Researcher: What is the target?

Modeller: It is a cyanovirin-N domain-containing protein from the Pezizomycotina fungi, possibly just one domain of it.

Researcher: Here is the target sequence: MSFNTNSSNIRVDDGHILRATLRNGNGDEVESELDLNSCLGNNNGRFEWGGRDFSGSAENITFTVEGDAQVPILRARLQGSNDSSDSDVNLAERIGNNNGSLSFA

And the starting design, a 67-residue minibinder: LRRALARTQRRIRRFERILEYFMKKRRREGPGSPEGRAAQRQYERWYPLYQAALAEERRLREAIAAQ

Predicted structure:
Amino acid sequence: MSFNTNSSNIRVDDGHILRATLRNGNGDEVESELDLNSCLGNNNGRFEWGGRDFSGSAENITFTVEGDAQVPILRARLQGSNDSSDSDVNLAERIGNNNGSLSFA
Amino acid sequence: LRRALARTQRRIRRFERILEYFMKKRRREGPGSPEGRAAQRQYERWYPLYQAALAEERRLREAIAAQ
């Protein structure tokens, strides 16, 4: 289950640390963080799930939570082999809430 | 030519930052660790692109000087 459906205070700190207040299986609100550099990389200017260290080759990293559904969009200019590209990714694609913990699946 | 040179110079500076990131990560994680070795492999992936950008800068400077 995507993390954004039962969460609040969704933000990305320092360009790569996803933080949110999540609800666990007991209904308690707990703070959780996940370093996106552990699960997100840069494949020739495009975000790559299962990669690592995207922020090491990124500039202008921004993050927005959009709409009532809280769609968590990460944006950056990612360096490729020759050119850099303005790219985005929806973090809800692969990040979930595992009993109050942000998890890459 | 002058706009192409400026673009190449910006790319060179970006590659320098990328190389520095992985060099620092390797040192921080330990050169013999799995994380350090992965950082070294990334450094080795980016380094030839940096060298190519330096060579392109040289070619552009020579072309501008020949005008």

Where does it sit?

Modeller: On a mostly polar surface, including the target's helical G56 and S57, strand residue Q79, and loop residues D53, E59 and G80 through N82. The binder's first helix supplies most contacts, joined by W46 and L49 from its second. Every structure and binding outcome here is a prediction from computer modelling, not a measurement.

Researcher: Take each binder mutant against the incumbent, the best design so far. What does R3->Q do?

Modeller: It is expected to make little difference. Neither side chain, early in the first helix, keeps in touch with the target, and R3 stays.

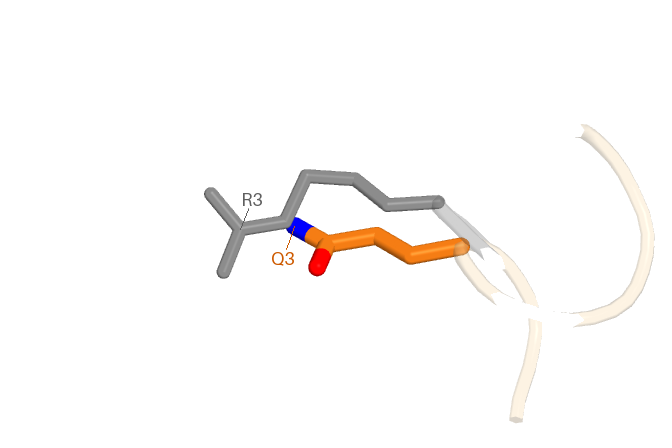
R3->Q with no target residue close enough to draw; close-ups show old side chains in gray, new ones in orange and target residues in blue. Only one of the repeated predictions is pictured each time, with dashes for its possible hydrogen bonds; the text goes by what most predictions agree on, which may be fewer bonds.

Researcher: And L49->F, in the second helix?

Modeller: That is expected to help, and it joins the incumbent. Both residues rest against the target's S81, but the ring may cover that loop more fully. The binder's R11 also gains a hydrogen bond to N82, and W46 reaches G80.

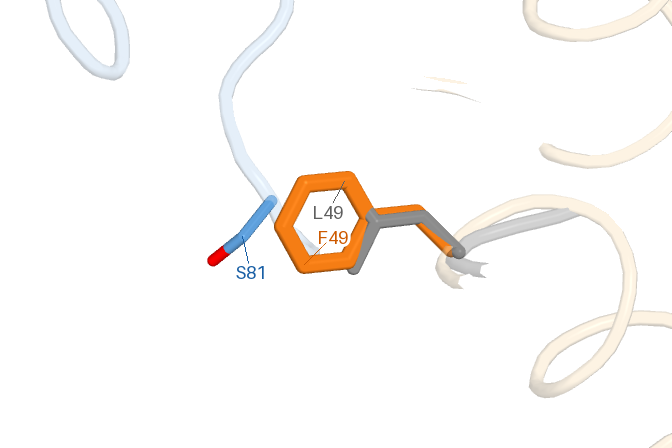
L49->F beside the target's S81.

Researcher: What about K25->L, in the first helix?

Modeller: A much weaker binder is expected. Lysine lies against the target's D53 and forms a salt bridge with it. Leucine cannot pair with that charge, which may matter in this background, but the mutant's placement is too uncertain to tell.

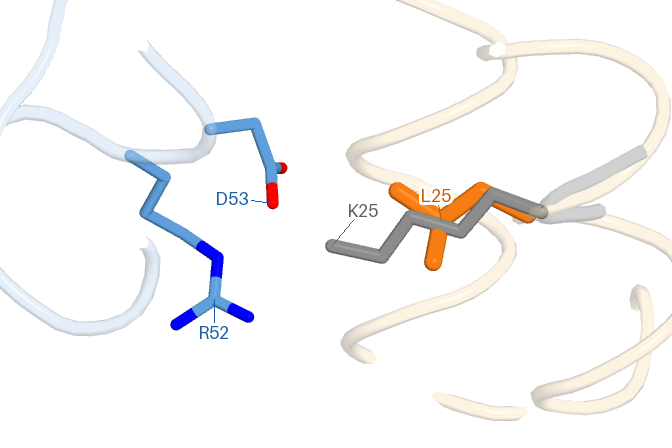
K25->L near the target's R52 and D53.

Researcher: How does F49->N fare?

Modeller: It is expected to hurt, and no reliable binding geometry emerges. Small, polar asparagine probably cannot replace the ring's cover over the target's S81.

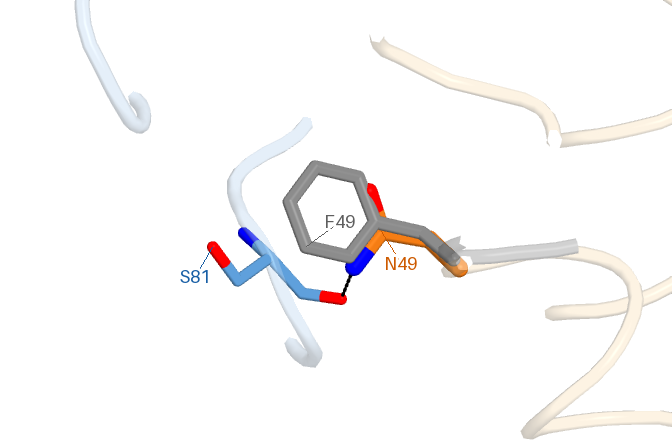
F49->N beside the target's S81.

Researcher: And F49->Y?

Modeller: Expect about the same binding. Tyrosine keeps a ring against the target's S81, and its hydroxyl brings no apparent benefit. F49 stays.

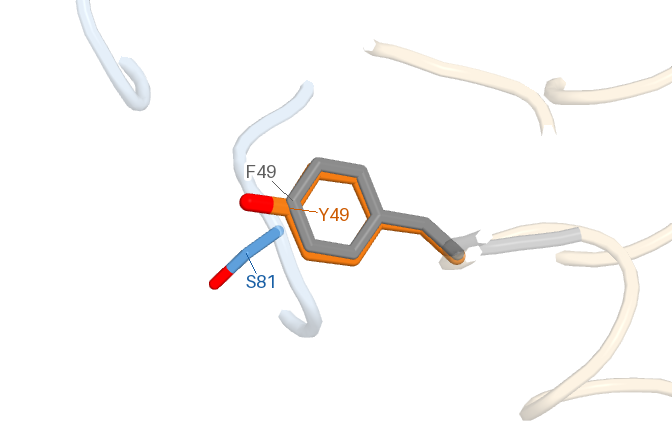
F49->Y next to the target's S81.

Researcher: What happens with W46->Y?

Modeller: This mutant is expected to be a weaker binder. Tryptophan spans the target's S57, Q79 and G80. A smaller ring may cover them less well, though the model cannot place the mutant with confidence.

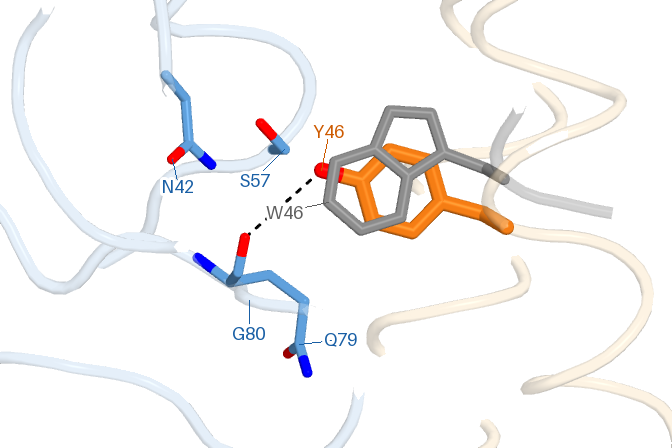
W46->Y among the target's N42, S57, Q79 and G80.

Researcher: What about K25->Y?

Modeller: That is expected to hurt badly. Tyrosine gives up the charge pairing with the target's D53 and adds bulk, but without a trustworthy pose I cannot blame either.

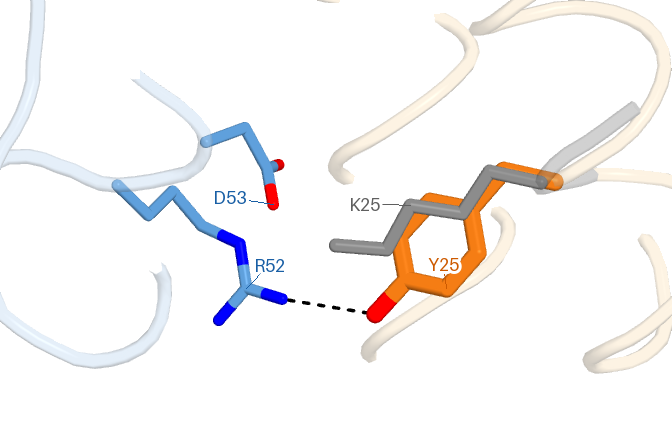
K25->Y near the target's R52 and D53.

Researcher: And R45->Q, in the second helix?

Modeller: It is expected to help greatly, making a new incumbent. Arginine only grazes the target's N42, and glutamine has no lasting contact, so contacts do not explain the gain. Shedding a long, charged side chain at the rim might be favorable.

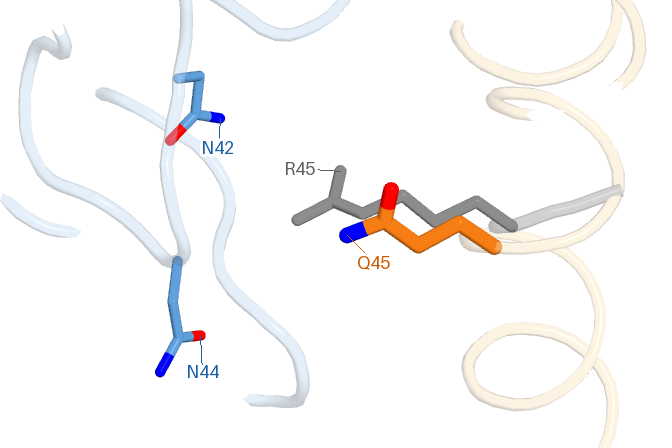
R45->Q near the target's N42 and N44.

Researcher: How about R11->L/R14->N/F15->Y together?

Modeller: Expect a far weaker binder. In the incumbent, R11 hydrogen-bonds to the target's N82, R14 does so to Q79 and S84 while touching E59, and F15 leans on Q79. The mutant shifts position: L11 meets the target's E66 and G67, N14 hydrogen-bonds to E66 and touches I73, and Y15 meets V71. W46 also loses G80. The original trio may set the binder's position, but their effects cannot be separated here.

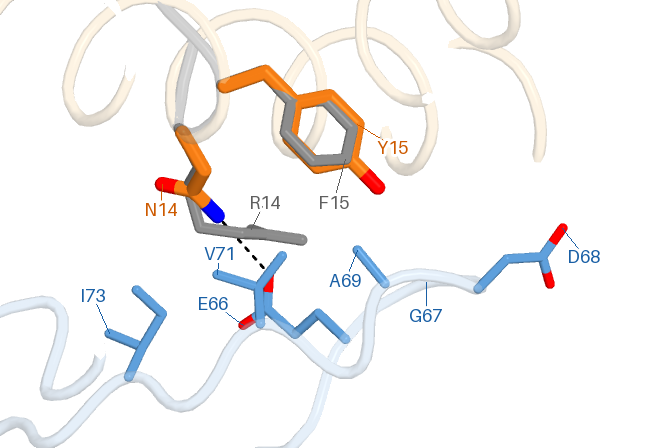
R14->N and F15->Y, with the old binder laid onto the new pose, near the target's E66, G67, V71 and I73.

Researcher: What does E35->D do?

Modeller: No real change is expected. This second-helix glutamate just brushes the target's R52, and the shorter aspartate makes no steady contact. Little seems to be at stake, and E35 stays.

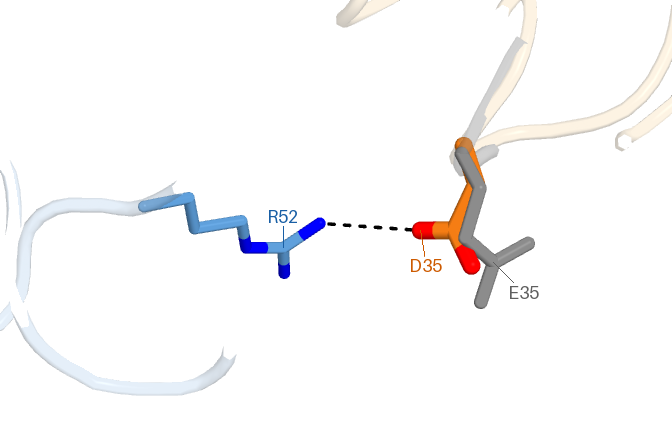
E35->D near the target's R52.

Researcher: And nearby A38->T?

Modeller: It is expected to be neutral. Neither residue engages the target consistently, so the incumbent keeps alanine.

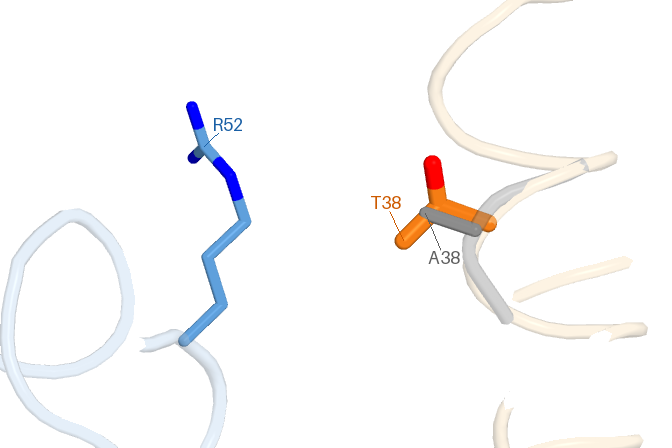
A38->T with the target's R52.

Researcher: What about R11->W alone?

Modeller: This is expected to hurt a great deal. Tryptophan touches the target's Q79, N82 and D83 but loses arginine's hydrogen bond to N82. The binder's R14 gains a salt bridge to E59, yet loses its bond to Q79 and sits near the target's like-charged R77. Extra bulk seems a poor trade for that polar network.

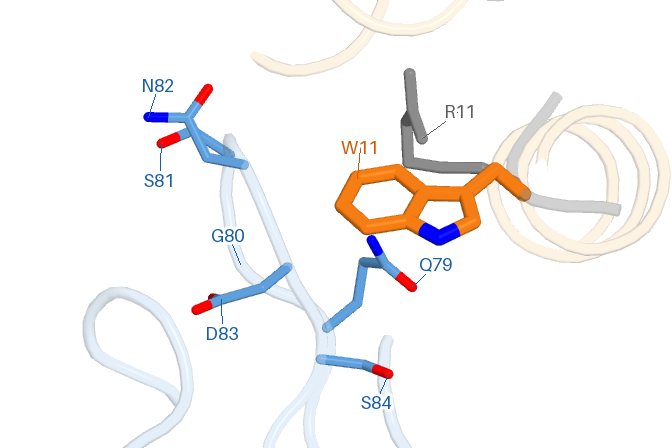
R11->W beside the target's stretch from Q79 to S84.

Researcher: And Y21->P?

Modeller: A much weaker binder is expected, with no dependable pose. Tyrosine lies over the target's D53 and G56 and hydrogen-bonds to D53. Proline removes the ring and, lacking a backbone amide hydrogen, probably disrupts the first helix.

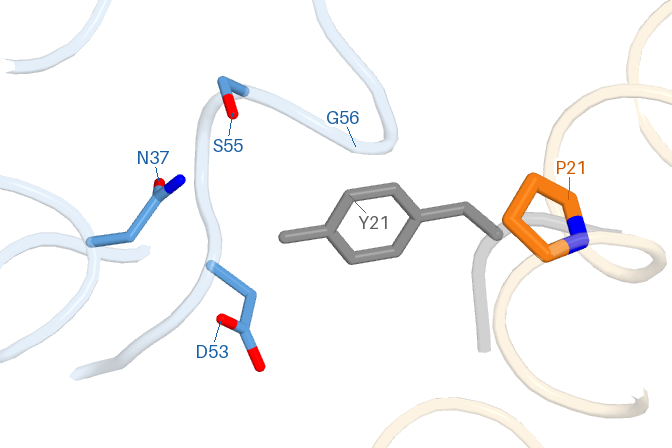
Y21->P near the target's N37, D53, S55 and G56.

Researcher: What does W46->Y do now that the binder carries Q45?

Modeller: Here it is expected to hurt severely. Tyrosine keeps the target's S57 and Q79 and hydrogen-bonds to Q79's backbone, but loses G80. The binder's R14 gains a salt bridge to E59, while R11 no longer nestles against N82. The new polar bonds apparently cannot replace tryptophan's breadth.

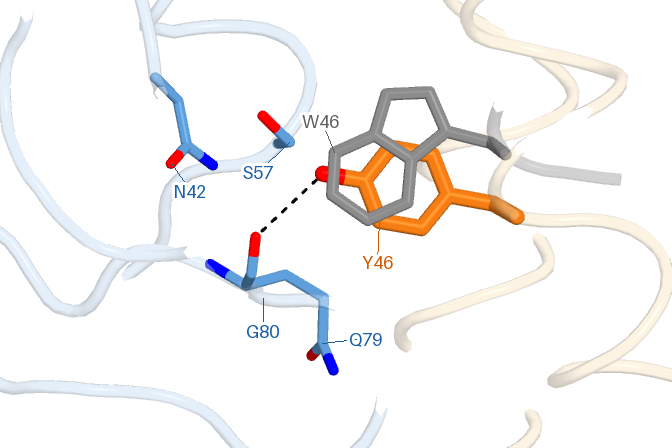
W46->Y with the target's N42, S57, Q79 and G80.

Researcher: How about T8->V/K25->L/A53->S?

Modeller: That combination is expected to be a stronger binder and becomes the incumbent. Binder positions 8 and 53 have no steady target contact before or after. L25 still touches the target's D53, without the salt bridge. The binder's F22 gains G56, while Y21 loses its contact and hydrogen bond with D53.

K25->L alone was expected to hurt badly, before Q45 arrived, so its effect seems to depend on context. The salt bridge appears dispensable here, but no single mutation can take the credit.

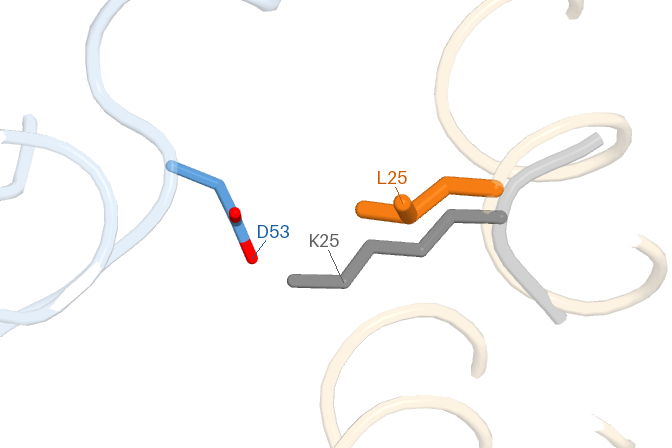
K25->L beside the target's D53.

Researcher: What about F15->E?

Modeller: Expect it to hurt sharply. Phenylalanine lies against the target's Q79, whereas glutamate only skims S81. Losing the ring's flat surface probably costs packing, and a negative charge may suit this acidic target poorly.

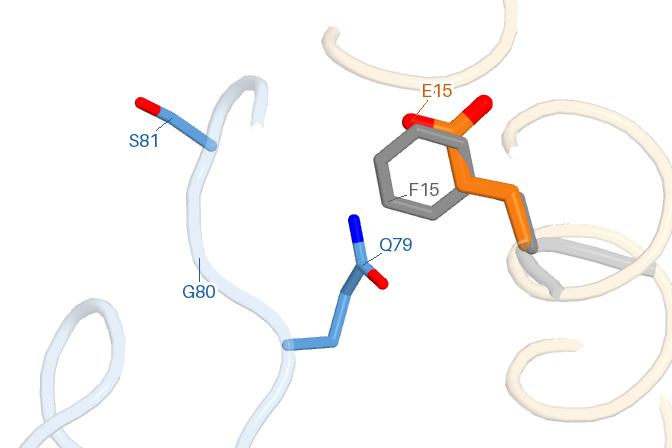
F15->E near the target's Q79, G80 and S81.

Researcher: And R14->V/R17->K/I18->V?

Modeller: The mutant is expected to be far weaker as a binder, and its pose is unresolved. The changes put at risk R14's hydrogen bonds to the target's Q79 and S84, R17's salt bridge to E59, and I18's fit against S57 and Q79. Each replacement is smaller, so lost reach is plausible, but none can be singled out.

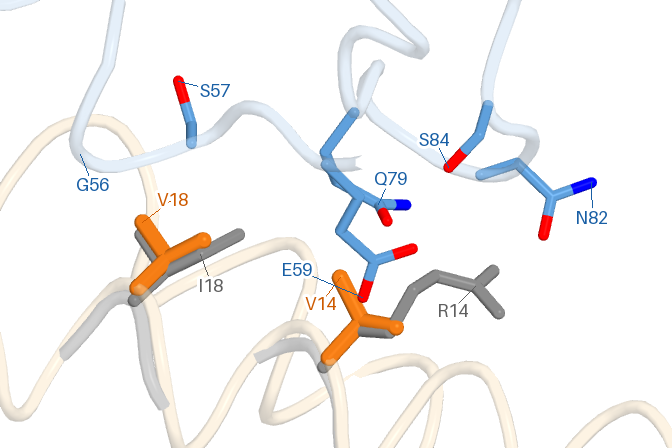
R14->V and I18->V, laid onto the earlier design's pose, near the target's S57, E59, Q79 and S84.

Researcher: What does I18->F do?

Modeller: It is expected to hurt greatly. Both residues touch the target's S57 and Q79, so the contacts offer no explanation. The rigid ring may simply fit this central spot less well.

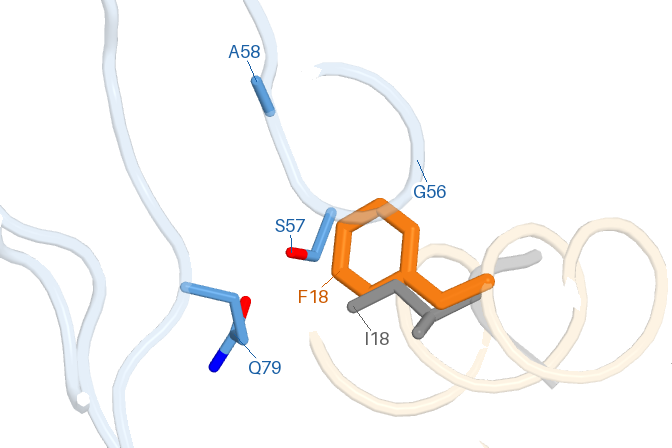
I18->F beside the target's G56, S57, A58 and Q79.

Researcher: And F15->W/Y21->F/F49->Y?

Modeller: A much weaker binder is expected. The rings keep their target partners, Q79, G56 and S81 respectively. Y49 adds a hydrogen bond to S81, while R11 loses its packing against N82. F49->Y was neutral earlier, which casts suspicion on the other two mutations, though the background has changed.

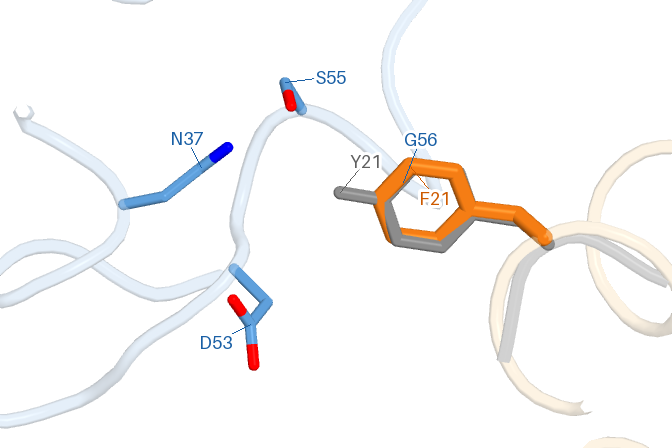
Y21->F near the target's N37, D53, S55 and G56.

Researcher: Which design is best overall?

Modeller: The one carrying T8->V/K25->L/R45->Q/L49->F/A53->S. It is expected to be a far stronger binder than the start, and its interface is predicted with confidence.

Its sequence is: LRRALARVQRRIRRFERILEYFMKLRRREGPGSPEGRAAQRQYEQWYPFYQASLAEERRLREAIAAQ

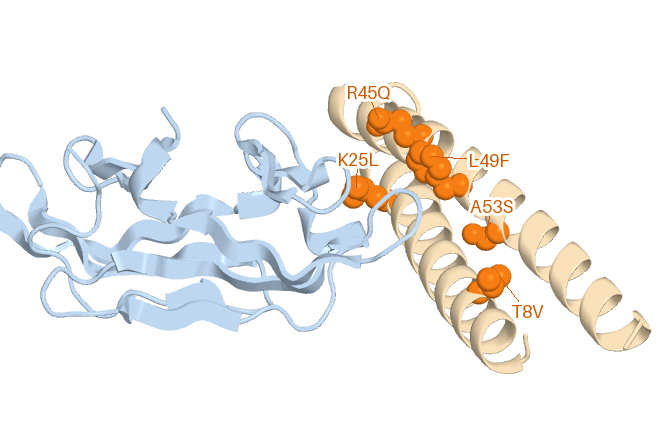
The whole final complex, with the target pale blue, the binder pale orange and side chains that differ from the start as orange spheres.

Researcher: So what does this target want from a binder?

Modeller: The predictions favor nonpolar side chains of the right shape covering its polar surface: the binder's F15 on Q79, I18 on S57 and Q79, W46 across S57, Q79 and G80, and phenylalanine or tyrosine at 49 on S81. Alongside them, they favor arginines that reach polar partners: R11 to N82, R14 to Q79 and S84, and R17 to E59, although the last two are only changed in groups.

The binder's Y21, F22 and L25 cover the target's G56 and D53, with leucine at 25 favored only alongside the other changes. At the rim, glutamine is preferred to arginine at 45. The predictions argue against proline at 21, glutamate at 15, asparagine at 49, tyrosine at 25 or 46, and bulky rings at 11 or 18.